# Designing a minibinder against a Ruegeria c-type cytochrome

The target is a c-type cytochrome from an unclassified Ruegeria.

Target sequence: MKHKTLLSAAVICAIGGLALADSHSEGEFAKQIKARQAQMTIYSYNLGILGGMAKGEAEYDSEAAALAANNLAVATTIWMPSTWPQGSDNAATKGTRALPAIWEKFEDVGAKSQNLATAVAKLQESAGTDLDSLKAAIGPVGEACGACHKPYRAEK

Starting binder sequence: MKFKEDFTDEDLDELYDKAEERLEKNPDDFEAKFFSAYLTALQDGDPEFRRASLRQYKNEFKDFLD

Here is the predicted structure of the unmutated complex.
């Protein structure tokens, strides 16, 4: 029920509210936030596959590791600046933990994104070789993720 | 603990903090490096996928907290 109710009395005889308004009570940038979250979901899905093998929770499978690493690499090349409009930070918009600092230091965000892509490219080159190569390459990916997360995502 | 068998979004933040604490003590802690990366991407991703992942990997997350 968070629809903006206009006080234009001439228009309103009945307001058919959808019962799902709160689950879909989306702000101005809900589609953009959803799209950028989808990119992060692709990251976490493929990292989970690689991590399961690296930790010994699943048997190492060279083809599966190479595929997951390739999916990560492709995902890091997806450039969607239109999903980062001003005002879609956590101070102005619900449903995101993105800090306003992202827009203040967008060049630094870009540099950190490139560092992640570089680390993932190395993972892509080696993940399918053997388990030791996968384990050696995944650490720098973790470091690149943290380097962006710490200054640009709200801690809660 | 709130529910020892159910993980929530709040529990995910606790898992991330634990990973960072372990990395401060031992920067070469592979498990903590992986969880820092994985949880970062999971926290920034789709909420329904995040909740499903927490349910699916509950035992791994419990072992990491211990």
């Amino acid at each position: 029920m968070k629809h903006k109710t206009l006080l234009s009395a001439a228009v309103i005889c009945a307001i058919g509210g959808l019962a799902l308004a709160d689950s879909h009570s989306e702000g101005e940038f809900a589609k953009q936030i959803k799209a950028r979250q989808a990119q992060m979901t692709i990251y976490s899905y493929n990292l989970g596959i690689l991590g399961g093998m690296a930790k010994g929770e699943a048997e190492y499978d060279s083809e599966a590791a190479a595929l997951a690493a390739n999916n990560l690499a492709v995902a890091t090349t997806i450039w969607m600046p239109s999903t980062w409009p001003q005002g879609s930070d956590n101070a102005a918009t619900k449903g995101t933990r993105a800090l306003p600092a992202i827009w203040e230091k967008f060049e630094d965000v870009g540099a950190k994104s490139q560092n992640l892509a570089t680390a993932v490219a190395k993972l892509q080159e080696s993940a399918g070789t053997d388990l030791d190569s996968l384990k050696a390459a995944i650490g720098p990916v973790g470091e690149a993720c943290g380097a962006c997360h710490k200054p640009y995502r709200a801690e809660k | 603990m709130k529910f020892k068998e159910d993980f929530t979004d709040e529990d995910l933040d606790e898992l991330y903090d634990k990973a960072e604490e372990r990395l401060e003590k031992n920067p070469d802690d592979f498990e903590a490096k992986f969880f820092s990366a994985y949880l970062t991407a999971l926290q920034d991703g789709d909420p329904e996928f995040r909740r499903a992942s927490l349910r699916q990997y509950k035992n791994e997350f419990k072992d990491f907290l211990d």

All structures and outcomes here are computed predictions, and none is a measurement.

Candidate 1. Against the parent sequence, here the starting binder, G45→Q is predicted to give a poorer binder. G45 sits in a binder loop and only grazes target Q37, M40 and T41. With glutamine there, the model cannot place the binder reliably. The loop may need glycine's backbone freedom or its small size so near the target helix. G45 stays.

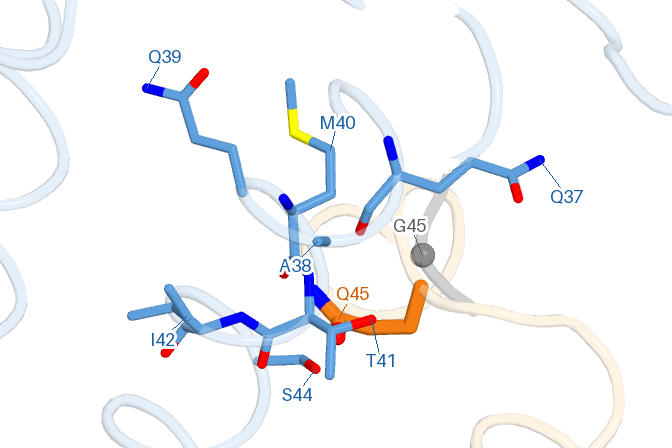
G45→Q overlaid on the parent's pose near target Q37, M40 and T41, with the old residue gray, the new one orange and target residues blue. Throughout, dashed lines are the polar contacts of just the one model drawn; some don't hold up in repeat predictions, and the text doesn't count them.

Candidate 2. E20→I with P47→I, when compared with the parent sequence, produces looser predicted binding. In the parent, E20 on binder helix 1 forms a salt bridge with target K150, and P47 on helix 3 brushes target Q37. The candidate has no dependable pose. Isoleucine cannot keep the salt bridge, and replacing proline may alter the start of helix 3, so either swap could be responsible. Neither is kept.

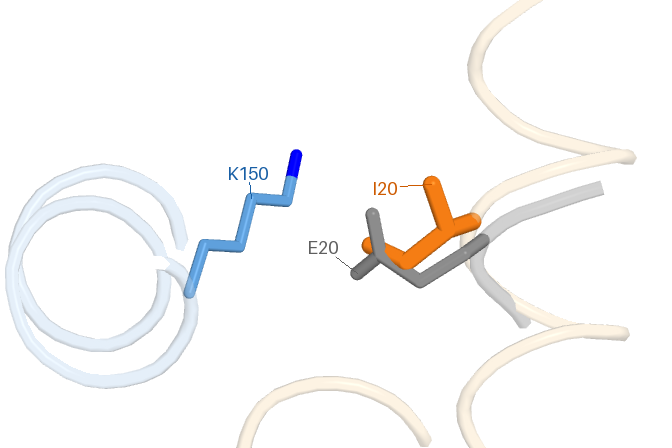
E20→I overlaid on the parent's pose beside target K150.

Candidate 3. Relative to the parent sequence, K33→H makes the modelled interaction stronger. K33 on binder helix 2 pairs with target E143 through a salt bridge. H33 instead rests against target I138, G139 and E143 and hydrogen-bonds to the G139 backbone. Nearby, binder A37 shifts from target G142 to L47. Glycine leaves the target helix exposed, which probably suits a compact ring that can both pack and hydrogen-bond. H33 is carried forward.

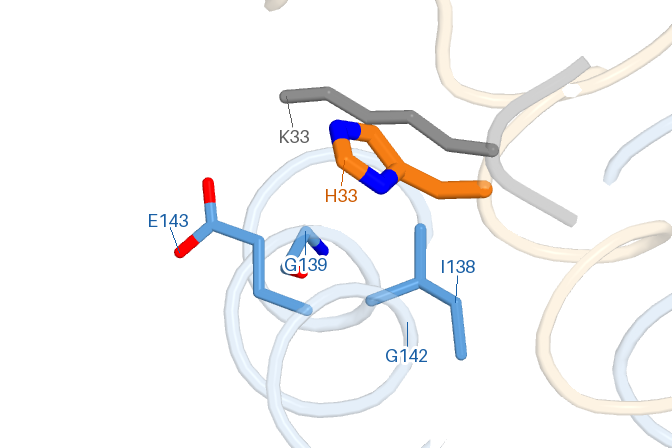
K33→H beside target I138, G139, G142 and E143.

Candidate 4. With Y38→F, predicted affinity is diminished versus the parent sequence. Both rings, on binder helix 2, lie against target S44, L47 and G48. The swap removes only a hydroxyl, and the unchanged contacts do not explain the loss. The parent keeps Y38.

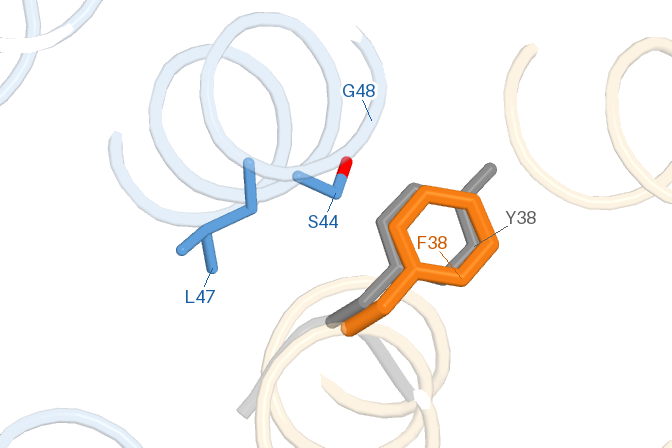
Y38→F beside target S44, L47 and G48.

Candidate 5. Judged against the parent sequence, the candidate with S36→I and T40→S has a firmer predicted hold on the target. Both positions are on binder helix 2. S36 hardly reaches target G142, whereas I36 packs against it. S40 keeps threonine's contact with target H149, loses the one with C145 and shows a backbone hydrogen bond to R153. Added nonpolar cover over the glycine may help, but neither swap can be credited alone. Both enter the parent sequence.

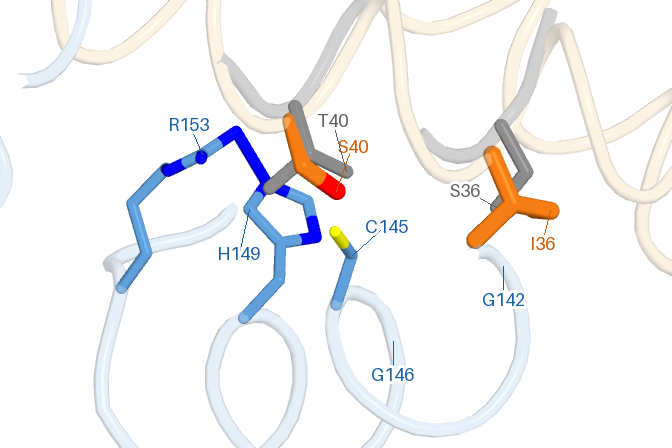
S36→I and T40→S among target G142, C145, H149 and R153.

Candidate 6. For Y38→A with F49→S, predicted binding moves downward from the parent sequence. Binder Y38 covers target S44, L47 and G48, while A38 only skims L47. On helix 3, F49 leans on target T41 and Y45, while S49 scarcely reaches T41. Lost aromatic packing is the likely cost, and new salt bridges to target R97 and K55 do not make up for it. Both swaps are dropped.

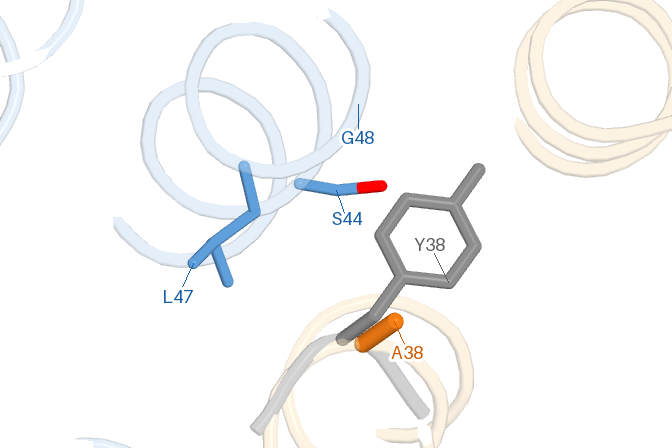
Y38→A beside target S44, L47 and G48.

Candidate 7. Against the parent sequence, H33→D is predicted to give a much poorer binder. D33 still touches target G139 but loses the hydrogen bond to its backbone and the packing against I138 and E143. Aspartate also brings a negative charge toward target E143, which may add repulsion to the loss of the ring. H33 stays.

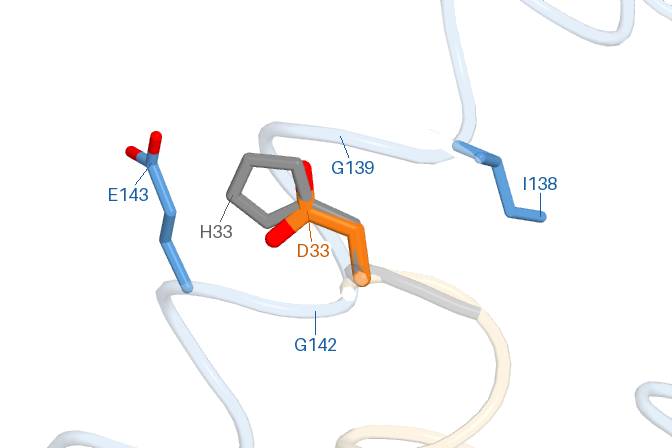
H33→D beside target I138, G139, G142 and E143.

Candidate 8. A41→R, when compared with the parent sequence, produces far looser predicted binding. A41 on binder helix 2 sits against target Y43 and S44, and the arginine candidate finds no convincing placement. A space that fits a methyl group probably cannot take a long, charged side chain. A41 stays.

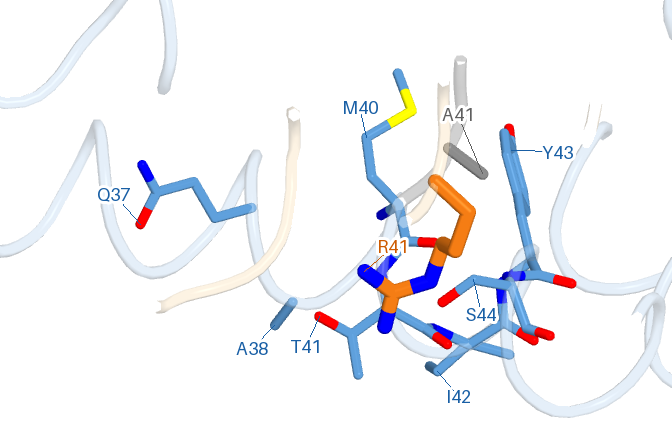
A41→R overlaid on the parent's pose near target M40, T41, Y43 and S44.

Candidate 9. Relative to the parent sequence, which now carries I36 and S40, Y38→F makes the computed interaction stronger. F38 keeps tyrosine's contacts with target S44 and G48 but not L47 in this model, which offers no clear reason for a gain. The same swap is unfavorable in candidate 4, so its effect appears to depend on the neighboring changes in helix 2. F38 is carried forward.

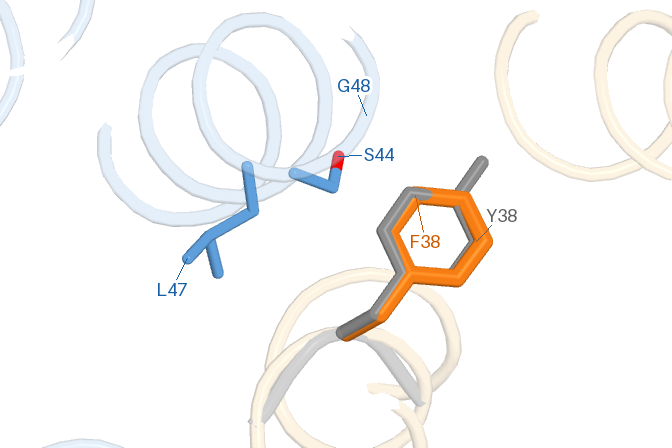
Y38→F with target S44, L47 and G48.

Candidate 10. With F34→W, predicted affinity improves over the parent sequence. F34 on binder helix 2 contacts target L47, G51 and K55. W34 stays against G51 and K55 and hydrogen-bonds to the L47 backbone. The indole NH, a donor that phenylalanine lacks, plausibly contributes. Other contacts shift too: binder E31 gains a salt bridge to target K55 and binder D44 a hydrogen bond to target H149, while binder I36 leaves target G142. W34 joins the parent sequence.

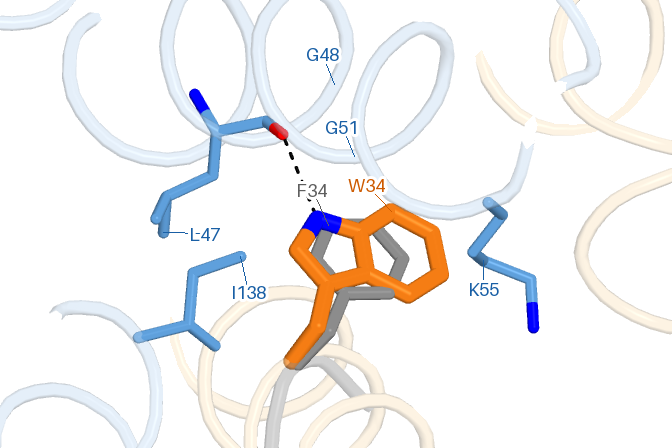
F34→W among target L47, G48, G51, K55 and I138.

Candidate 11. Judged against the parent sequence, the candidate with Q43→I and E60→D has a looser modelled hold. On binder helix 2, I43 packs against target R97 and R153, which Q43 only brushes. On helix 3, E60 lies along target G52, K55 and E57. The shorter D60 forms a salt bridge with K55 but puts its charge near E57, and binder E31 loses its own bridge to K55. These charge changes may outweigh the new packing, though the swaps are not tested separately. Neither is kept.

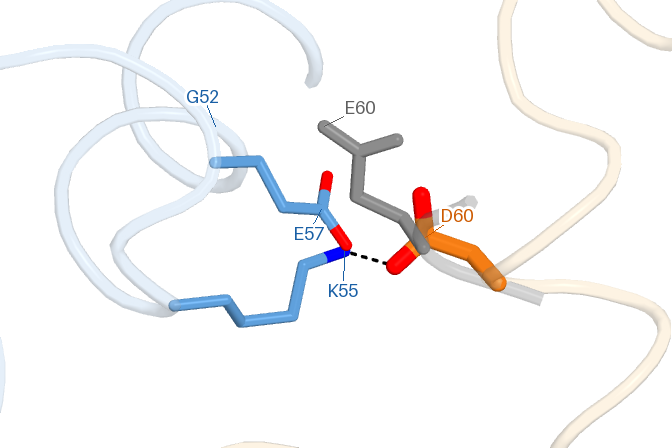
E60→D beside target G52, K55 and E57.

Candidate 12. For L39→Y with E48→R, predicted binding moves sharply downward from the parent sequence. Binder position 39, on helix 2, only grazes target R153 with either side chain. E48 on helix 3 lightly touches target K34, while R48 has no stable partner. Reversing the charge near that lysine could be unfavorable, and binder E31, D44 and Y57 each lose an interaction, but the swapped residues' own contacts do not explain so large a drop. Both swaps are discarded.

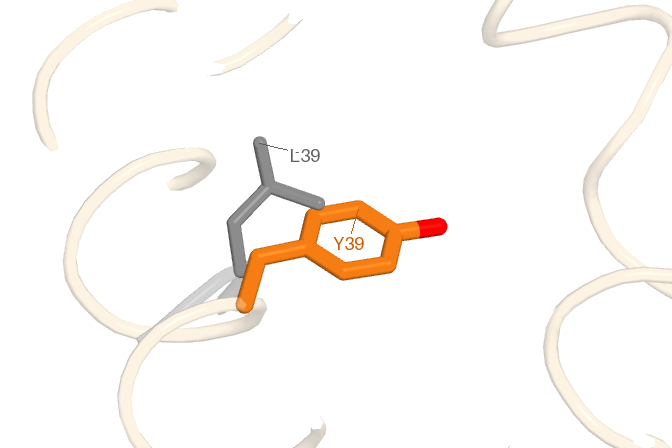
L39→Y, with no target residue near enough to be drawn.

Candidate 13. Against the parent sequence, A37→W is predicted to give a far poorer binder. A37 on binder helix 2 nestles against target L47 and C145, and with tryptophan no trustworthy pose emerges. The indole is probably too bulky to let helix 2 lie close to the target. A37 stays.

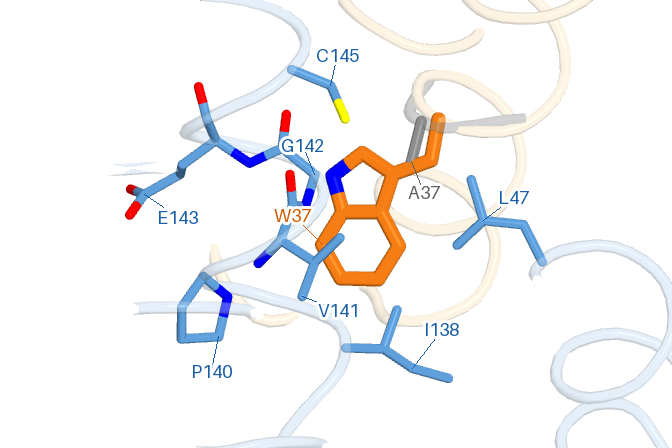
A37→W overlaid on the parent's pose near target L47, V141, G142 and C145.

Candidate 14. F30→Q with P47→R, when compared with the parent sequence, produces looser predicted binding. F30 on binder helix 2 contacts target A54 and K135. Q30 loses A54 but keeps K135 and hydrogen-bonds to its backbone. R47 gives up proline's slight contact with target Q37. Nearby, binder D46 loses its salt bridge to target K34, and binder D44 its packing against target M40. This suggests a disturbed loop before helix 3, although the cause is not isolated. Neither swap is kept.

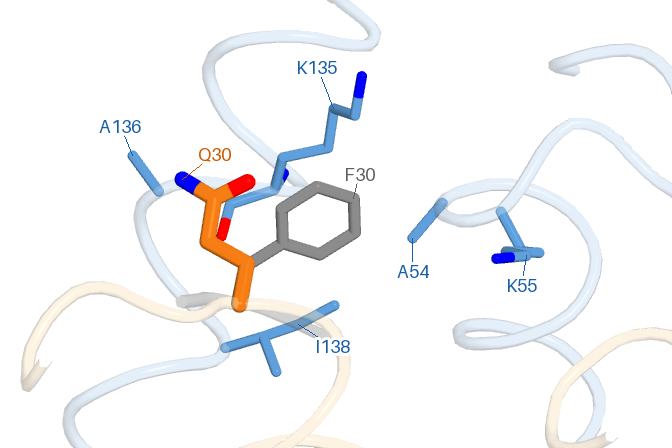
F30→Q near target A54, K55, K135 and I138.

Candidate 15. Relative to the parent sequence, F30→E makes the predicted interaction neither clearly stronger nor weaker. Binder E30 retains contact with target K135 and loses A54, while binder Q43 gains packing and a hydrogen bond with target H149. The ring seems dispensable, perhaps because glutamate suits the nearby lysine or because gains elsewhere compensate. The parent keeps F30.

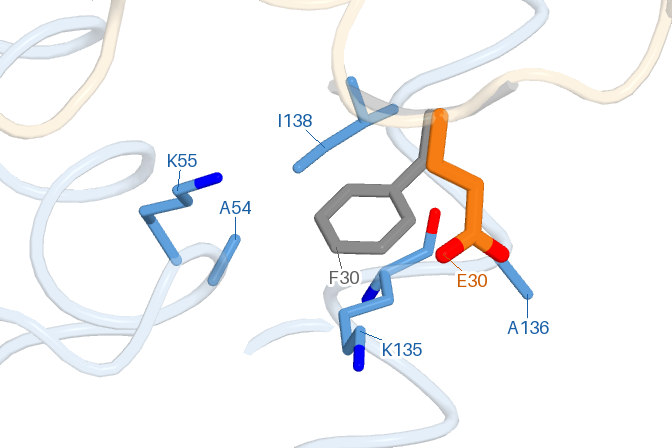
F30→E near target A54, K55, K135 and I138.

Candidate 16. With D63→K, predicted affinity is diminished versus the parent sequence. D63, in the loop after binder helix 3, forms a salt bridge with target K55, whereas K63 makes only glancing contact with target K55 and E57. Binder E31 also loses its bridge to K55. Taking acidic partners from that lysine is the likely cost. D63 stays.

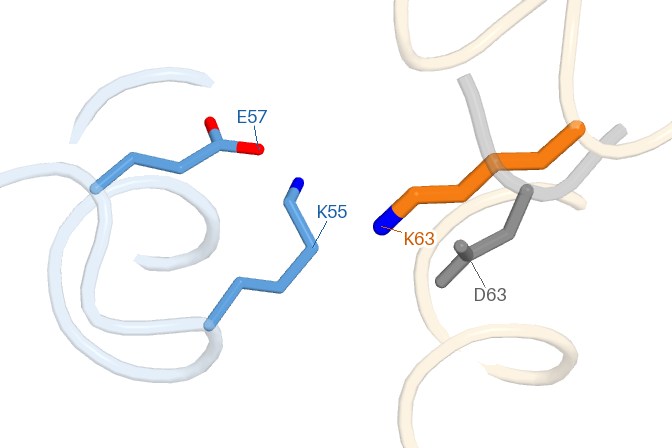
D63→K beside target K55 and E57.

The best design overall is candidate 10, which carries K33→H, F34→W, S36→I, Y38→F and T40→S. It is predicted to bind far better than the starting binder, and its interface is modelled with confidence.

Final binder sequence: MKFKEDFTDEDLDELYDKAEERLEKNPDDFEAHWFIAFLSALQDGDPEFRRASLRQYKNEFKDFLD

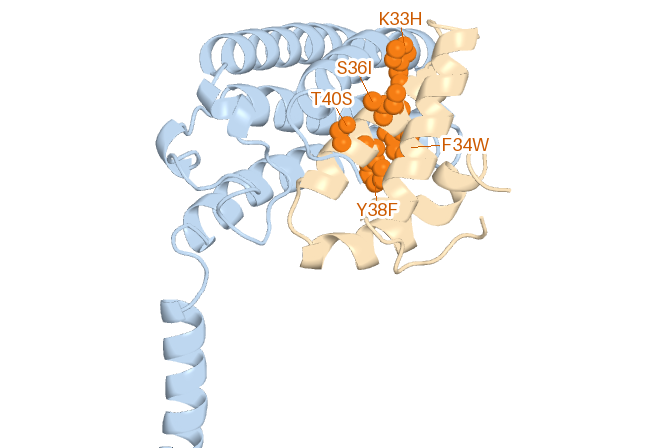
The final complex, with the target pale blue, the binder pale orange and side chains that differ from the start as orange spheres.

The predictions favor a binder whose helix 2 lays rings over the target's glycine-rich helical surfaces. Histidine at binder position 33 and tryptophan at 34 each combine packing with a hydrogen bond to the target backbone, at G139 and L47 respectively. Position 38 appears to want an aromatic ring, with phenylalanine preferred to tyrosine only once I36 and S40 are present, and those two are supported only as a pair. Small residues are favored where the chains come close: alanine at binder positions 37 and 41, and glycine at 45.

Around this core, the models favor acidic binder residues facing basic target residues: D9 and D13 with R97, E20 with K150, D46 with K34, and E31 and D63 with K55. Of these, only D63 is tested alone. Binder position 30 accepts either phenylalanine or glutamate. The predictions argue most strongly against bulk at 37 or 41, aspartate at 33, and L39→Y combined with E48→R. They also disfavor stripping the rings from 38 and 49 together, glutamine at 45, and lysine at 63.